A minibinder against a bacterial cytidylyltransferase

We start with a 91-residue minibinder that lays its first strand alongside a strand of the target, bacterial 2-C-methyl-D-erythritol 4-phosphate cytidylyltransferase. Every structure and outcome here comes from prediction, and none has been confirmed by experiment.

Target sequence: MVAPSMTQTPPISPLSPAEARPVPSHSAVSPRLWGLVPCAGTGSRSGAAGPKQYAVLGGRAMVLHTLQALAAVERLAGIQVVVSAGDTFFESAVPPRGAPVFVASCGGATRAGSVLNGLSALLEQGAQAQDWVLVHDAARCLLTAADVDRLIDACQHDAVGGLLALKLPDTLKQEQGGRVAATVDRSDKWLAQTPQMFRIGALQTALRAAGDAVTDEASALEFVGQSPKLVEGSAQNFKVTYPQDFALAAAVLAARV

Starting binder: MSKYKPVYQKSLLYPPDPITDEAVLKAMKLLMNAGIKFFKLTPDGEPEYDEEKNIMIVYAHDKDGQKYRVKVVANVKDDYFKVKVKVFKEE

Predicted complex (target, then binder):
Amino acid sequence: MVAPSMTQTPPISPLSPAEARPVPSHSAVSPRLWGLVPCAGTGSRSGAAGPKQYAVLGGRAMVLHTLQALAAVERLAGIQVVVSAGDTFFESAVPPRGAPVFVASCGGATRAGSVLNGLSALLEQGAQAQDWVLVHDAARCLLTAADVDRLIDACQHDAVGGLLALKLPDTLKQEQGGRVAATVDRSDKWLAQTPQMFRIGALQTALRAAGDAVTDEASALEFVGQSPKLVEGSAQNFKVTYPQDFALAAAVLAARV
Amino acid sequence: MSKYKPVYQKSLLYPPDPITDEAVLKAMKLLMNAGIKFFKLTPDGEPEYDEEKNIMIVYAHDKDGQKYRVKVVANVKDDYFKVKVKVFKEE
Repeated sequence: MVAPSMTQTPPISPLSPAEARPVPSHSAVSPRLWGLVPCAGTGSRSGAAGPKQYAVLGGRAMVLHTLQALAAVERLAGIQVVVSAGDTFFESAVPPRGAPVFVASCGGATRAGSVLNGLSALLEQGAQAQDWVLVHDAARCLLTAADVDRLIDACQHDAVGGLLALKLPDTLKQEQGGRVAATVDRSDKWLAQTPQMFRIGALQTALRAAGDAVTDEASALEFVGQSPKLVEGSAQNFKVTYPQDFALAAAVLAARV
Repeated sequence: MSKYKPVYQKSLLYPPDPITDEAVLKAMKLLMNAGIKFFKLTPDGEPEYDEEKNIMIVYAHDKDGQKYRVKVVANVKDDYFKVKVKVFKEE
């Protein structure tokens, strides 16, 4: 049964002095925090036979390690995963302990499209535009709860939000024709990581304005004139991208046992 | 052939402790509503709910009169449950 709309306000009785008394402010509800994992990509650079997020590392699919790390973050109210239409991987998956996992088959043509669709899915299930979303790559399976908590602590009172990032550890070279053209000053350079943490509504607006011009959530905020906060990430929070990255990720997981 | 495949699906994978009928029903209603909102559907009537099988179905339509069937199924295990909503175009 579709319940009658309980948003139906009872008829307003004629006002009396008692009805003028103060009522609690609804703005007293603190913003919630949500995870969002775009998971509709194929990972063509990985050499894997199927989508790379489903490749097995340490006895489980890579994405399950990623979801375990996010689910362990007690402050997350839930995690939205976005998969492509027809994807059936999660029909047999066992959920991690911790935050509940939602899976929606609303993957878009691009990563940004999948993120936009994931934000809509969060709002449809009760998230609010002022809530925070932490958008995280499925292929960053070595994320720790401590990394996420550090990001939340740094950003939860910030006007914009921010991202995990890693200062460049090595000298940066500029190429021209397969040769070094220059050494670039690395002192103010960072490698972007995920999660990236923003208000749901602000991120929606930024992604819609930026369209296909951006590769991550932070750059969408930059496109609309905002300056996301840089928060120190971890070298272990690398993105599994190429075939050799799988062996490295597996070694790190094995060392953690 | 495409009308036999869902045009949308969403799952909730939840390990509450303990698992209760109330938690399962709440999750089923949550996903039913998410499916309805995603397509901006108007229900054609009350949901049909089979409590024994944990299946909930509502027929609905969009603003253009396209008909849909929204089906929610819960699968309850010893230490977690899954709820899945599928939305199908009808006609």

Binder Q9, S11 and L13 form backbone hydrogen bonds with target S105, V103 and V101. Binder L12 and L30 rest on target F102, while binder K10 hydrogen-bonds to target Q80 and Q125. Salt bridges join binder D79 to target R97 and binder K84 to target E91. Each round makes one replacement in the parent, our best binder so far.

Round 1. We begin with L12Q, on the first strand. Versus the parent, this variant is probably a far weaker binder. Leucine packs against target F102, whereas glutamine yields no reliable pose. A polar amide presumably makes a poor partner for that aromatic ring.

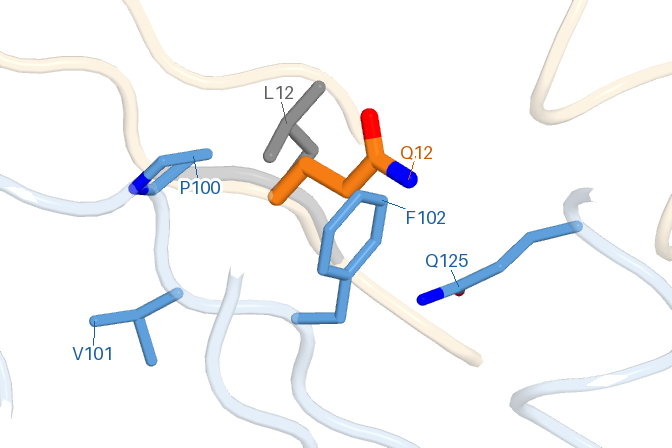
L12Q laid onto the parent's pose near target P100, V101, F102 and Q125, with the old side chain gray, the new one orange and target residues blue. The close-ups each come from a single predicted structure, whose polar contacts are dashed; only those that persist from model to model count as bonds in the text.

Round 2. Once P47F is made in a loop, the binder is predicted to grip more loosely than the parent. Proline has no consistent target contact. Phenylalanine lies against target M6 and Q8 through P11, and the pose shifts. Touching this N-terminal stretch apparently brings no net benefit.

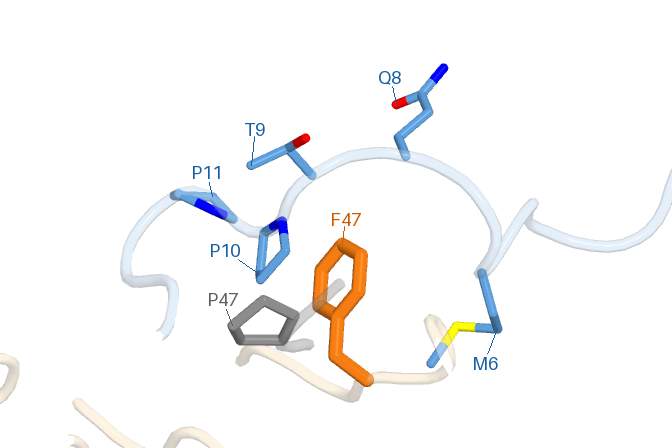
P47F near target M6 and Q8 through P11, with the parent laid onto the new pose.

Round 3. Carrying Y14R, just past the first strand, the modelled complex appears more stable, and this variant becomes the parent. Tyrosine rests on target P100; arginine instead lies against target P95 and R97, despite sharing R97's charge. As the pose shifts, binder Y8 reaches target A104 and C106, and binder P16 takes over P100. That reseating may outweigh the repulsion.

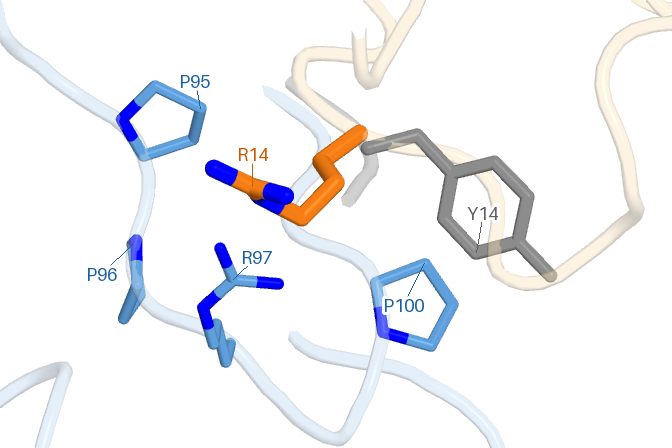
Y14R beside target P95, P96, R97 and P100.

Round 4. Given P47A, the model would expect essentially unaltered binding, so we keep the parent. There, the loop proline now touches target M6. Alanine instead forms a backbone hydrogen bond with target I12, while binder L30 leaves target Q125 in a shifted pose. Proline seems dispensable here.

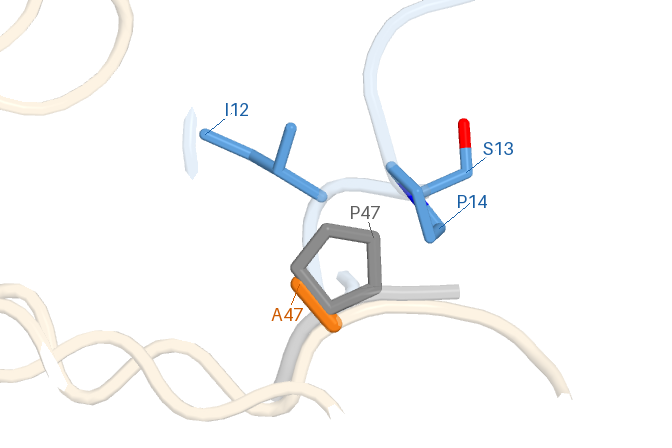
P47A near target I12, S13 and P14, with the parent laid onto the new pose.

Round 5. Now K84Y, on the fifth strand, versus the parent: much weaker, by prediction. Lysine's salt bridge with target E91 gives way to a hydrogen bond from tyrosine to that residue's backbone. Binder L30 also loses target F102 and Q125. A neutral ring evidently cannot stand in for the charge pair.

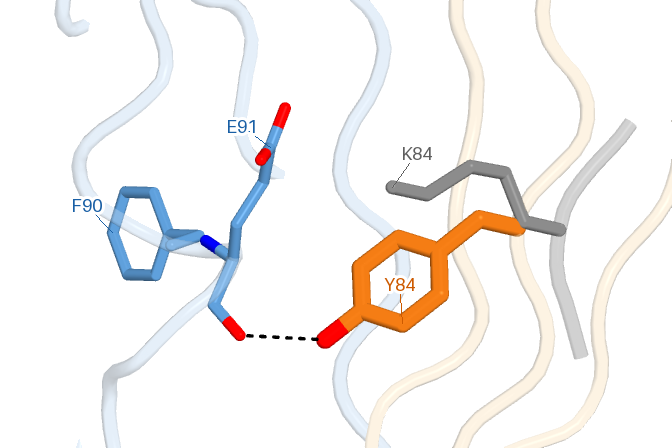
K84Y beside target F90 and E91.

Round 6. Computed for R14I: far weaker binding to the target. Arginine lies along target P95 and R97, but isoleucine only grazes P95 and P100. The pose moves, with binder Y8 losing target A104 and C106, and binder L13 losing V103. A short, branched side chain probably lacks the reach this loop position needs.

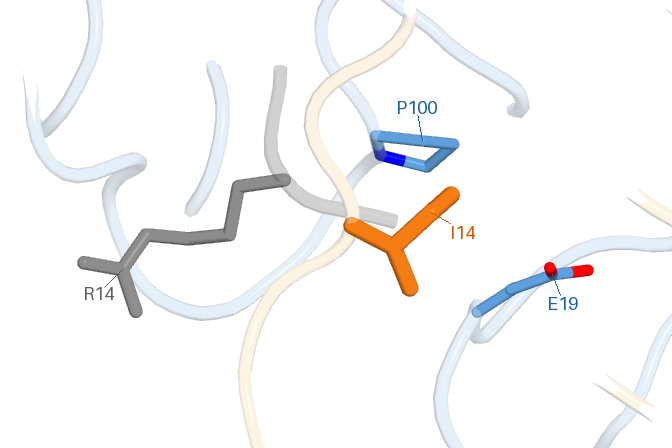
R14I with target E19 and P100, the parent laid onto the new pose.

Round 7. Versus the parent, A34K, in the first helix, probably gives a much weaker binder. Alanine just brushes target E124; lysine presses against it and hydrogen-bonds to its backbone. Binder K10 gains a salt bridge to E124 but loses target Q80, and binder Y8 leaves A104 and C106. The long side chain may be pushing the interface out of place.

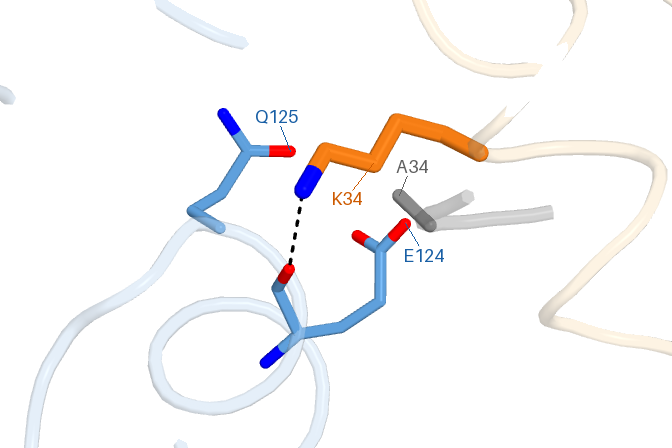
A34K beside target E124 and Q125.

Round 8. Once Y49F is made on the second strand, the binder should grip about as tightly as the parent in the model, and the parent stays. Neither ring contacts the target consistently. Although the pose shifts, tyrosine's hydroxyl seems to matter little.

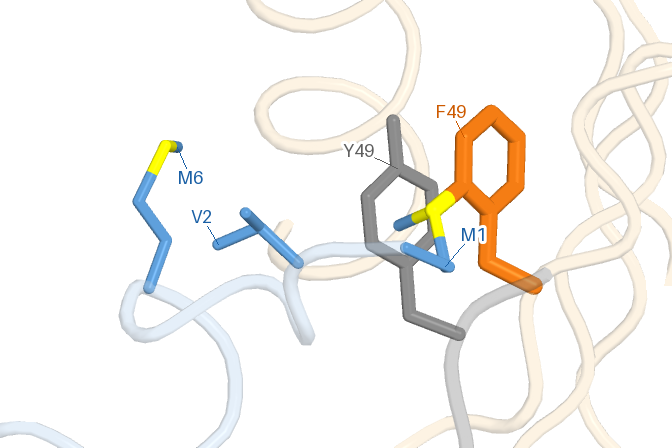
Y49F with target M1, V2 and M6.

Round 9. Carrying Y49A, the predicted complex appears less stable than the parent's. Alanine has no lasting target contact either. Binder Y8 loses target C106, but that also happens with phenylalanine, so the contacts don't explain the difference. Perhaps a ring here supports the binder's own fold.

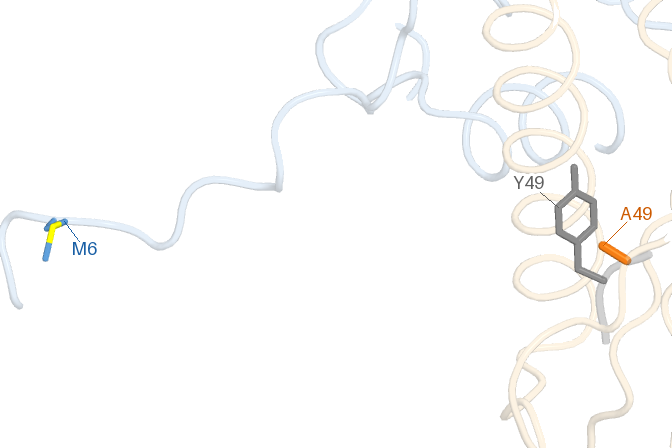
Y49A with target M6.

Round 10. Back on the first strand, given L12Y, the model would expect diminished binding. Tyrosine keeps leucine's contact with target F102 and adds P100. However, the pose shifts, separating binder K10 from target Q80 and binder R14 from P95. Together with glutamine, this suggests a site suited to a compact, nonpolar side chain.

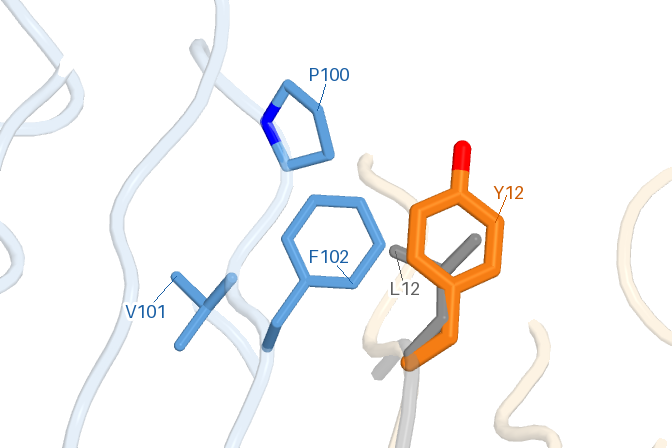
L12Y beside target P100, V101 and F102.

Round 11. Next door, S11I versus the parent: weaker, as modelled. Isoleucine retains serine's backbone hydrogen bond with target V103 and adds packing against F90 and E91. The binder shifts and its L30 loses target Q125, so the added bulk may cost more than it contributes.

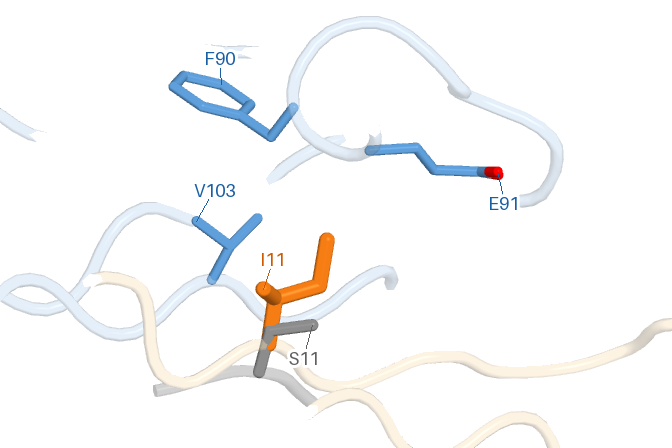
S11I beside target F90, E91 and V103.

Round 12. Computed for S11V: much weaker binding. The backbone bond to target V103 survives, but binder Q9 loses its backbone pairing with target S105, and binder Y8 loses A104 and C106. Valine and isoleucine both branch close to the backbone, which may crowd the paired strands. Valine also lacks isoleucine's extra packing, possibly explaining its larger penalty.

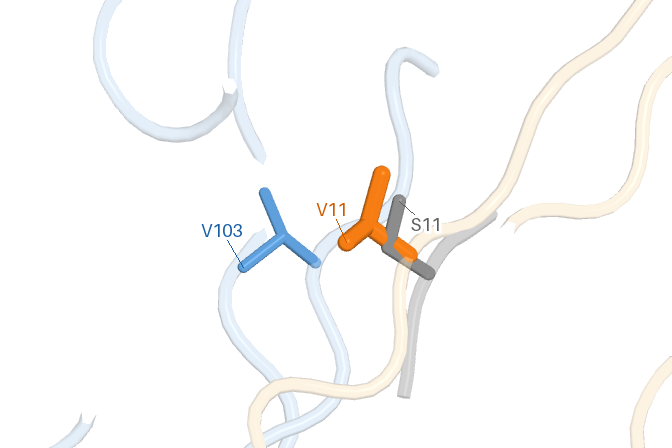
S11V beside target V103.

Round 13. Versus the parent, the A34R variant is probably far weaker. Where alanine skims target E124, arginine leaves the model without a dependable pose. As with lysine, a nearby opposite charge seems insufficient to make up for a long side chain at this helix position.

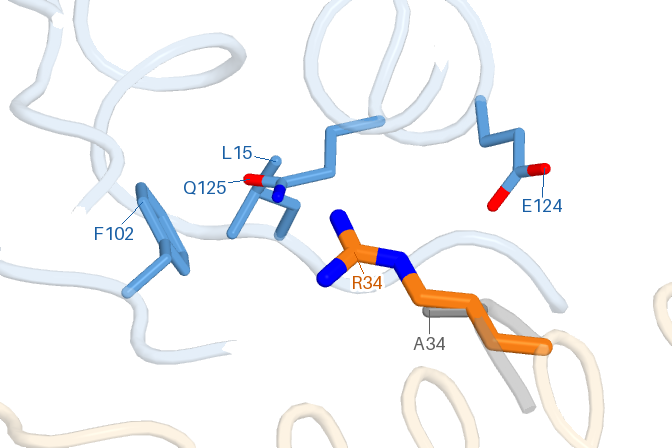
A34R with target L15, F102, E124 and Q125.

Round 14. Once F38H is made, a turn further along the helix, the binder is predicted to grip far more tightly, and we adopt it as the parent. Phenylalanine rests on target C106. Histidine instead packs against target E124 and hydrogen-bonds to it, while binder Y8 lets go of C106. A ring that can donate a hydrogen bond plausibly suits this acidic neighbor better.

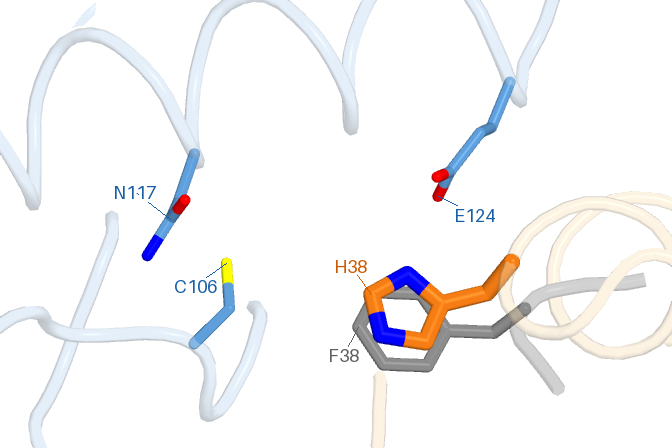
F38H with target C106, N117 and E124.

Round 15. Carrying P15F, in the loop after the first strand, the computed complex appears less stable than the parent's. Proline has no regular target contact, while phenylalanine covers target P95, P96 and R97. The pose shifts, breaking binder Q9's hydrogen bonds to target S105 and binder K10's packing on A104. The loop contact seems to come at the strand's expense.

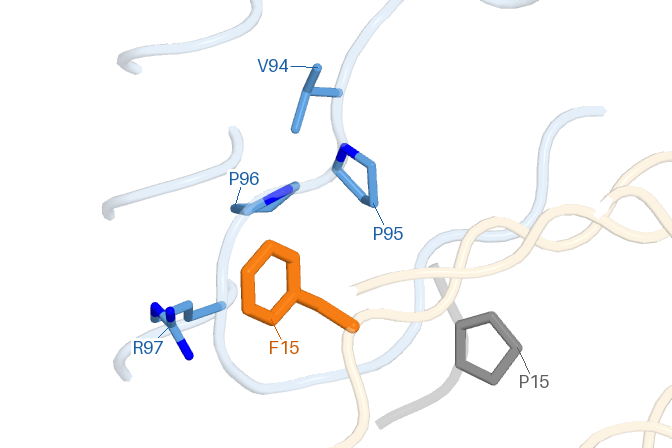
P15F near target V94 through R97, with the parent laid onto the new pose.

Our best design therefore carries Y14R and F38H. It has a confidently modelled interface and is predicted to bind far better than the starting design.

Final binder: MSKYKPVYQKSLLRPPDPITDEAVLKAMKLLMNAGIKHFKLTPDGEPEYDEEKNIMIVYAHDKDGQKYRVKVVANVKDDYFKVKVKVFKEE

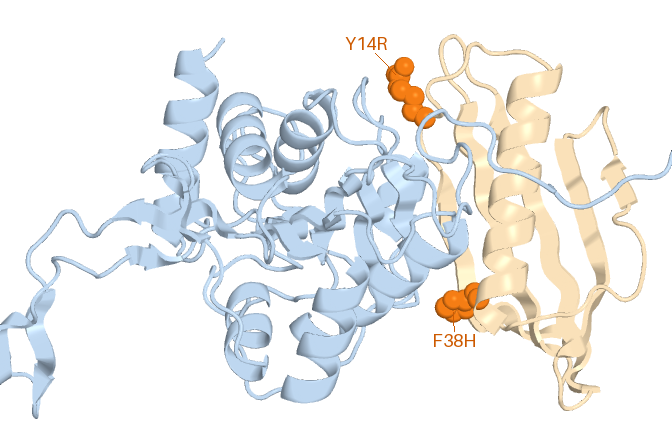
The final complex, with the target pale blue, the binder pale orange and the side chains that differ from the start as orange spheres.

So what does this target want? The predictions favor a binder strand paired with target V101, V103 and S105, with small serine at position 11 and leucine at 12 against target F102. Binder K10, L13, L30 and L31 add side-chain contacts around that strand, though none is varied here. On one flank, they favor a long arginine at binder position 14 along target P95 and R97, and a positive charge at 84 for target E91. On the other, they favor histidine at binder position 38 for target E124, with 34 kept small. Away from the interface, position 49 prefers an aromatic ring.

The predictions argue against branched side chains at binder positions 11 and 14, glutamine or tyrosine at 12, long basic residues at 34, and phenylalanine at loop positions 15 and 47. Extra contacts often fail to help, so check what each one displaces.